Editing a nanobody against a flatfish eotaxin-like protein

A binder at this site had to cope with two kinds of chemistry side by side. Greasy phenylalanine, proline, leucine and isoleucine side chains lay among lysines and an arginine, so covering the nonpolar surface also meant accommodating positive charge. The target was an eotaxin-like protein from Pleuronectoidei, possibly just one domain of it, and the binder was a nanobody of 121 residues. All structures and binding effects here were computed, and experiments would be needed to confirm them.

Target sequence: MLCTLLLAPGPVDPNILYVIEMCGGVHAEVVVDCCLSTTDKFFPLIRIESYKLQEAGQGCDISATVFITKTEKTVCIVHPTEENKKTKWVQTHIEYLEKKKKKAEKSS

Starting nanobody: QVQLQESGGGLVQAGGSLRLSCTYSGQISSDLEIGWFRQAPGKERETVATIILSIGLTQYADAVKGRFTISRDNAKDTVYLEMNSLKPEDTAVYYCASADESGDYFGDYNWGQGTQVTVSS

Residues are numbered sequentially along each chain, not by an antibody scheme. Each step made one edit to the reference, the best design up to that point, and was judged against it.

The first edit, A99G, removed the methyl group of the binder's Ala99, which rested on the target's Pro44 from the CDR3 loop. After this edit, the predicted affinity was lower, and the starting design remained the reference. The glycine variant could not be placed on the target with confidence. Losing a small nonpolar contact while loosening the backbone may have unsettled the loop.

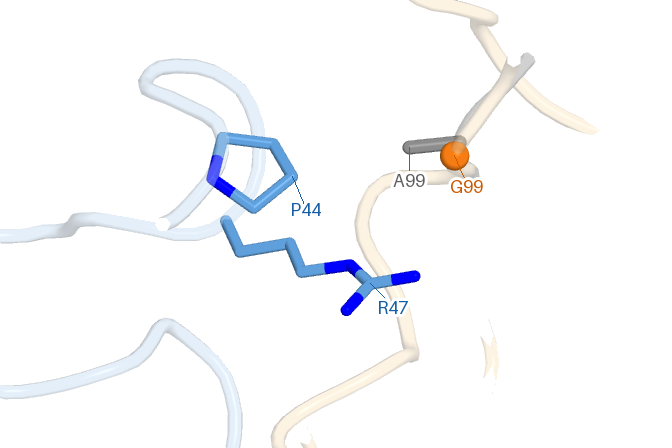
A99G beside the target's Pro44 and Arg47, with the old side chain in gray, the new one in orange and target residues in blue. Only one of the repeated predictions is pictured each time, with dashes for its possible hydrogen bonds; some don't hold up in repeat predictions, and the text doesn't count them.

D108N neutralized Asp108 in CDR3, which formed a salt bridge with the target's Arg47. Modelled binding was essentially unchanged, and the edit was not kept. Asn108 made a backbone hydrogen bond to the same arginine, suggesting that this particular charge pair was dispensable.

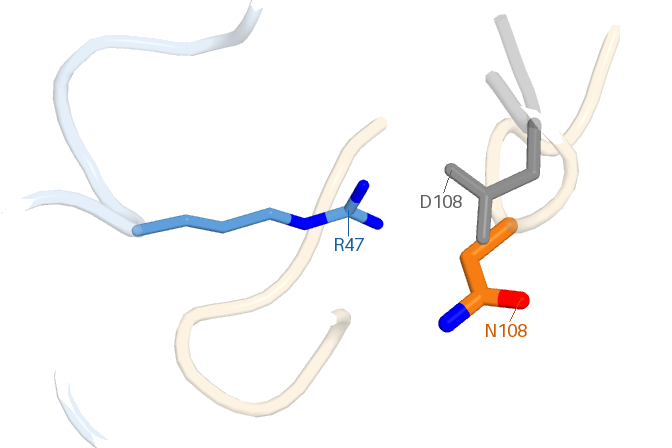
D108N with the target's Arg47.

I55V shortened Ile55 in CDR2, which only grazed Tyr96 on a target helix. The predicted complex stayed about as stable as before, so isoleucine was retained. Val55 had no consistent contact with the target, and there had probably been little to lose.

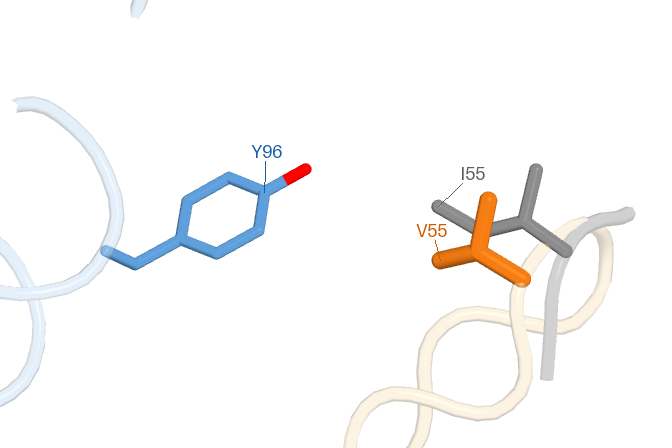
I55V near the target's Tyr96.

Nearby in CDR2, L57I moved the branch point of Leu57, which lay against the same Tyr96. Computed binding with this edit held, leaving the reference as it was. Ile57 also leaned on the ring, which apparently accepted either shape of aliphatic partner.

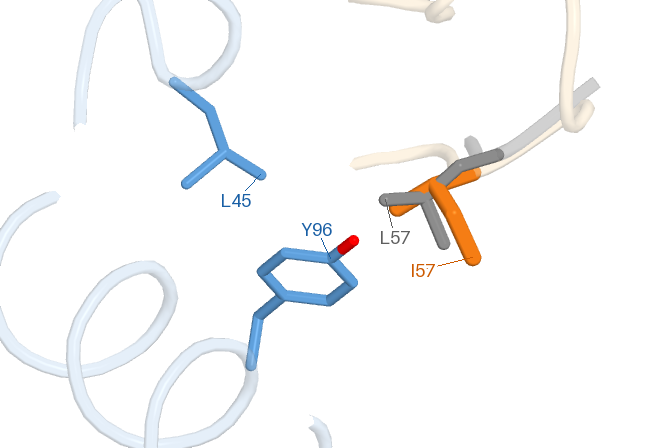
L57I with the target's Leu45 and Tyr96.

S102Y put an aromatic ring in place of Ser102, a CDR3 residue that just brushed Thr71 in a target loop. After the edit, the predicted affinity was higher, and this design became the reference. Tyr102 packed against both Lys70 and Thr71, and the binder's Glu101 gained packing on Lys70. A lysine has a long hydrocarbon stem beneath its charge, and covering that stem plausibly supplied the gain.

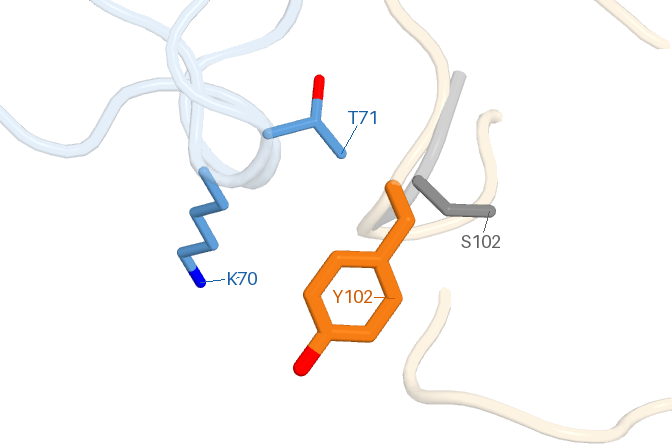
S102Y with the target's Lys70 and Thr71.

Y102L then exchanged that tyrosine, with its contacts on Lys70 and Thr71, for leucine. Predicted binding was sharply reduced, so Tyr102 stayed. No reliable pose emerged for the variant. A branched, wholly nonpolar side chain may have suited this polar loop poorly, since both serine and the flat, hydroxyl-tipped tyrosine had fared better.

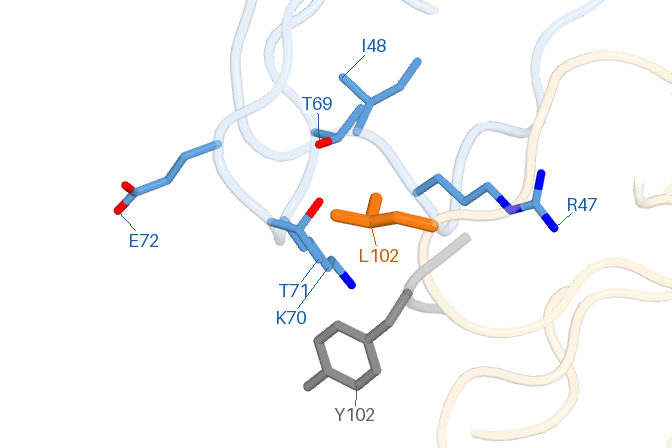
Y102L laid onto the earlier design's pose, with the target's Arg47, Ile48 and Thr69 through Glu72.

In CDR1, D31W replaced Asp31, which sat against the target's Ile46, with tryptophan. Owing to this edit, the modelled complex weakened greatly, and the variant was set aside. Its position on the target was uncertain. Although an indole might seem a natural partner for isoleucine, there may have been no room for one, or the aspartate may have helped shape its own loop.

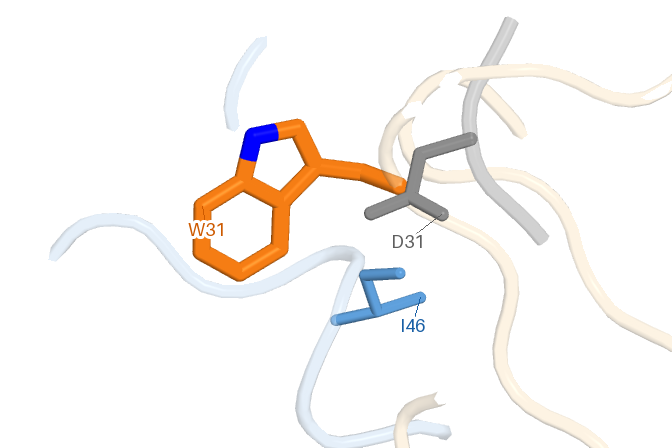
D31W beside the target's Ile46.

Y109F removed the hydroxyl from Tyr109 in CDR3, whose ring lay on the target's Pro44. Predicted binding held about level, and the edit was not adopted. Phe109 kept the proline contact, while the binder's Gly103 picked up a backbone hydrogen bond to Arg47. The ring seemed to matter more than its hydroxyl.

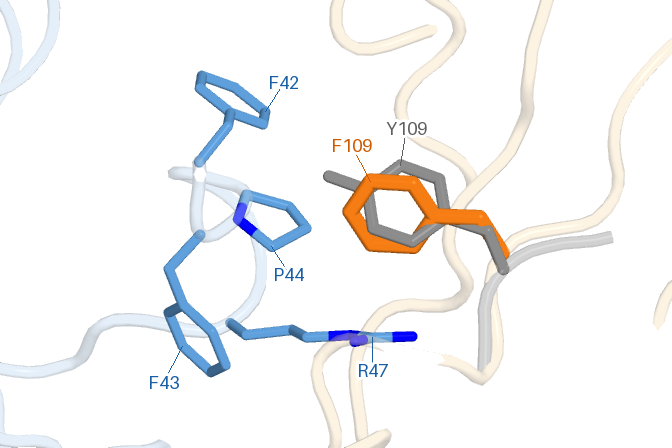
Y109F with the target's Phe42, Phe43, Pro44 and Arg47.

E101D took one methylene out of Glu101, a CDR3 residue that packed on the target's Ile46 and Lys70 and formed a salt bridge with the lysine. After this edit, the computed affinity was lower, so glutamate remained. Asp101 still touched Ile46 but lost Lys70 altogether. The charge was the same, which pointed to reach: the shorter side chain probably could not span both partners.

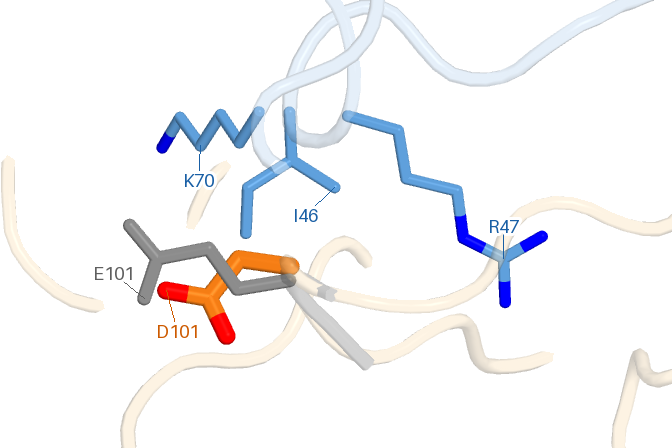
E101D with the target's Ile46, Arg47 and Lys70.

Y109W enlarged the ring of Tyr109, still resting on the target's Pro44. Modelled binding improved, and the variant became the new reference. Trp109 covered Phe42 as well as Pro44. Elsewhere, the binder's Asp104 lost a hydrogen bond to Thr69, and its Tyr105 lost a backbone hydrogen bond to Arg47. The broader nonpolar contact apparently outweighed these losses, offering surface that neither tyrosine nor phenylalanine could match.

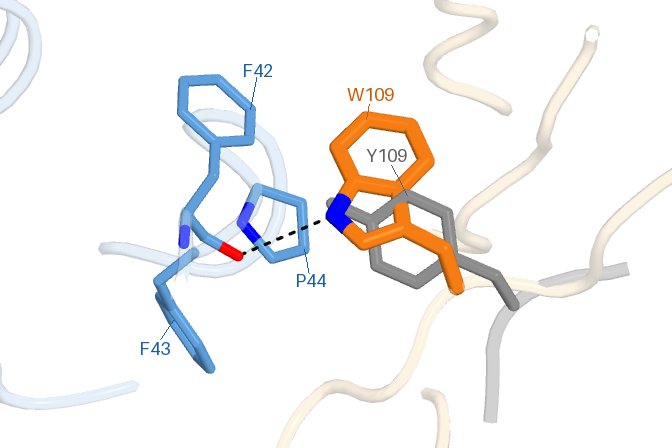
Y109W with the target's Phe42, Phe43 and Pro44.

E33F changed Glu33 in CDR1, which nestled against the target's Pro44, Leu45 and Ile46 and hydrogen bonded to the backbone of the latter two. Owing to this edit, the predicted complex became far weaker, and Glu33 was retained. The variant found no dependable pose. Leu45 and Ile46 lie at the start of a short helical stretch, where backbone NH groups typically lack partners. A carboxylate can satisfy them, whereas a phenyl ring would probably bury them unpaired.

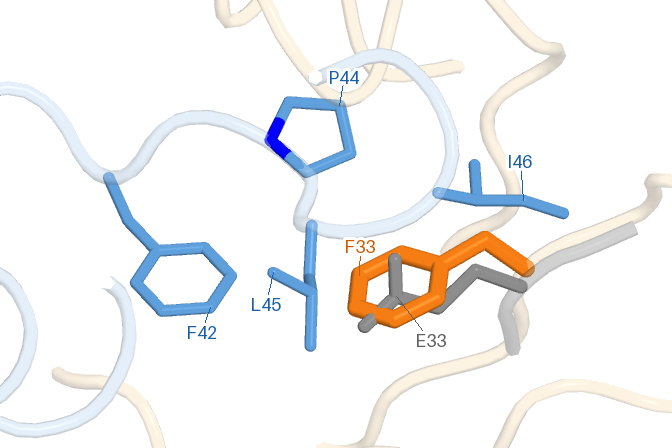
E33F laid onto the earlier design's pose, with the target's Phe42, Pro44, Leu45 and Ile46.

G107S added a small side chain to Gly107 in CDR3, which made a backbone hydrogen bond to the target's Arg47. Computed binding held, and the reference did not change. Ser107 made the same bond, as might be expected of a contact that needed no side chain.

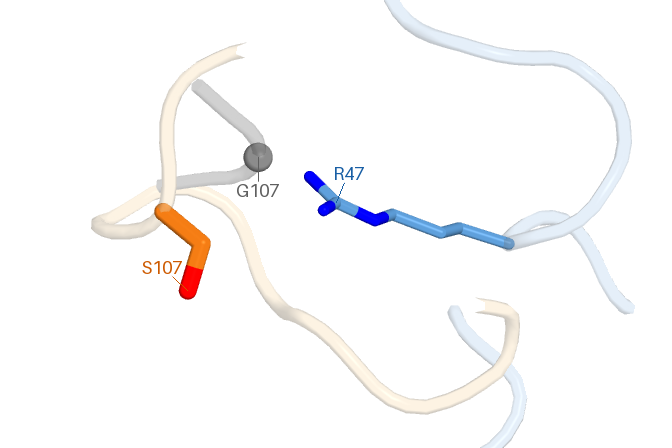
G107S with the target's Arg47, the old binder laid onto the new pose.

D104P put proline at Asp104, a CDR3 residue that by now only skimmed the target's Arg47. After the edit, the predicted affinity was about the same, and it was not carried forward. Pro104 formed a backbone hydrogen bond to Arg47. This part of the loop seemed to tolerate both stiffening and loss of charge.

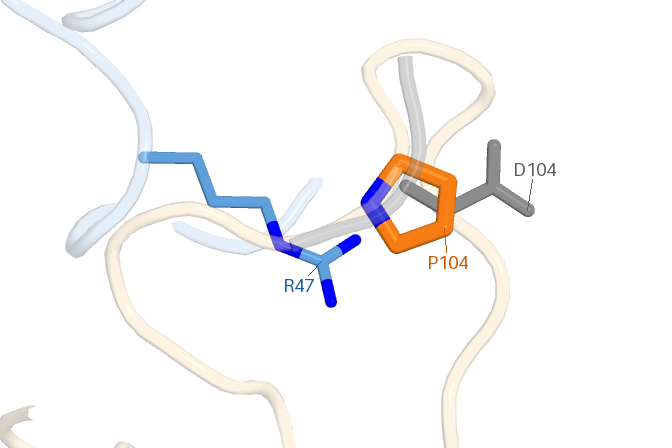
D104P near the target's Arg47.

D100Y replaced Asp100 in CDR3, which engaged the target's Arg47 through a salt bridge and a backbone hydrogen bond. Modelled binding fell steeply, so the aspartate stayed. The tyrosine variant gave no trustworthy pose. Either the lost charge or the added bulk could have been responsible, and this step alone could not separate them.

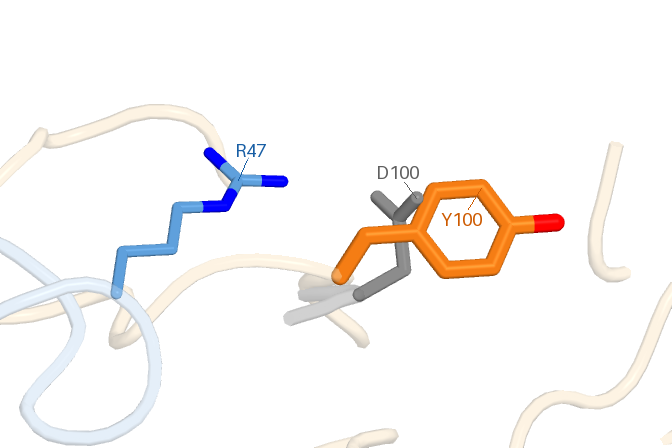
D100Y laid onto the earlier design's pose, with the target's Arg47.

D108W introduced tryptophan at Asp108, whose salt bridge in the current reference was with the target's Lys41. Owing to this edit, the predicted complex strengthened, and the design became the reference. Trp108 packed against Thr39, Lys41, Phe42 and Phe43 in a target loop and against Val75 and Ile77 on a strand, while making a backbone hydrogen bond to Arg47. Filling this largely nonpolar patch was probably worth more than an exposed ion pair. Asparagine had earlier brought no gain, which also argued for the ring over simple removal of charge.

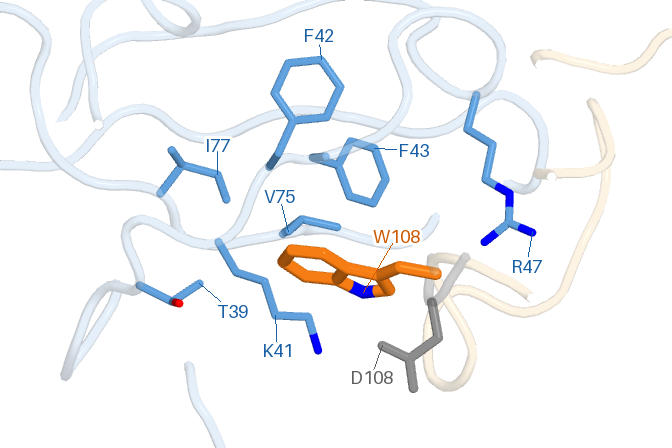
D108W with the target's Thr39, Lys41, Phe42, Phe43, Arg47, Val75 and Ile77.

Y105S stripped the ring from Tyr105 in CDR3, which had only marginal contact with the target's Arg47. Computed binding held steady, and the reference kept its tyrosine. Ser105 was just as peripheral, suggesting that an aromatic residue added little without a surface to cover.

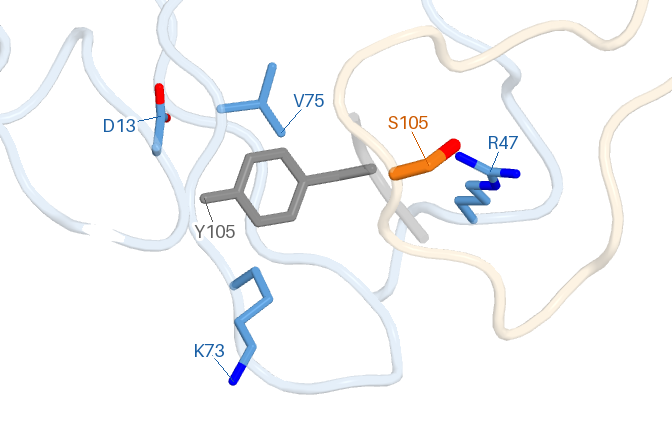
Y105S with the target's Asp13, Arg47, Lys73 and Val75.

D100S placed serine at Asp100, which in this reference retained only its backbone hydrogen bond to the target's Arg47. After the edit, the predicted affinity was much the same, and the reference stood. Ser100 preserved that bond. Tolerance of a small neutral residue suggested that bulk had been tyrosine's problem, although the two edits were made in different references.

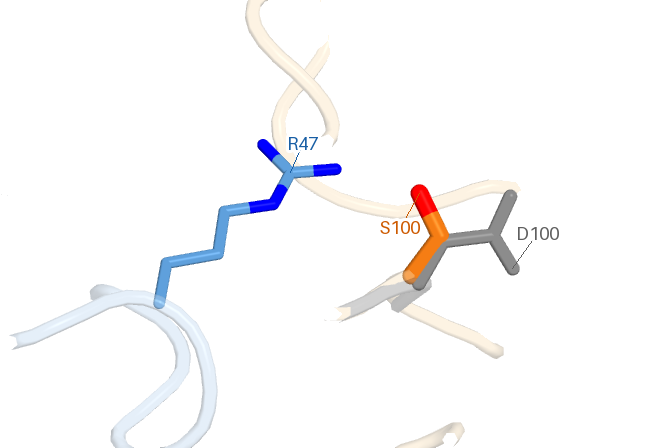
D100S with the target's Arg47.

The best design overall carried S102Y, Y109W and D108W. It was predicted to bind far better than the starting nanobody, and its interface was modelled with confidence.

Final nanobody: QVQLQESGGGLVQAGGSLRLSCTYSGQISSDLEIGWFRQAPGKERETVATIILSIGLTQYADAVKGRFTISRDNAKDTVYLEMNSLKPEDTAVYYCASADEYGDYFGWWNWGQGTQVTVSS

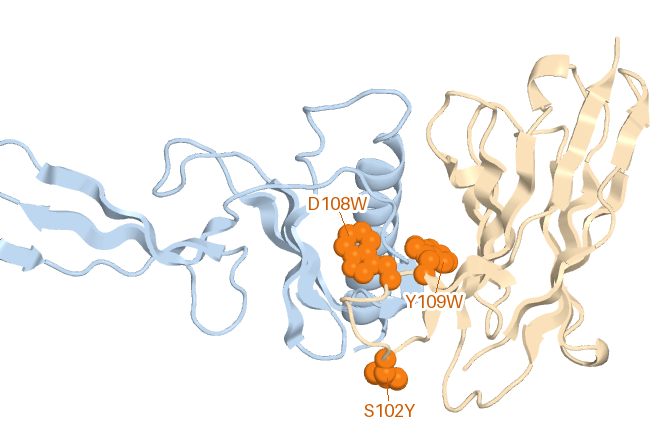
The whole final complex, with the target in pale blue, the binder in pale orange and side chains that differ from the start as orange spheres.

Taken together, the predictions favored large aromatic residues in CDR3 wherever they had target surface to cover. The binder's Trp108 filled the patch around Phe43, Val75 and Ile77, which its Phe106 had occupied in the starting design. Trp109 covered Phe42 and Pro44, and Tyr102 lay along Lys70 and Thr71. Around them, the models preferred Ala99 to glycine against Pro44, an acid long enough to reach Lys70 at binder position 101, and Glu33 to meet the backbone of Leu45 and Ile46. The target's Arg47 appeared to be served adequately by backbone hydrogen bonds. The binder's framework also contributed, with Phe37 on Phe42 and salt bridges from Glu44 to Lys86 and from Asp62 to Lys88, though these were never varied.

The predictions argued against bulky rings at binder positions 31, 33 and 100, leucine at 102, and trimming at 99 or 101, while the edits tried at 55, 57, 104, 105 and 107 made little difference. They favored a binder that covered the target's nonpolar patches, kept a polar partner for its exposed backbone, and stayed compact at position 100 beside Arg47.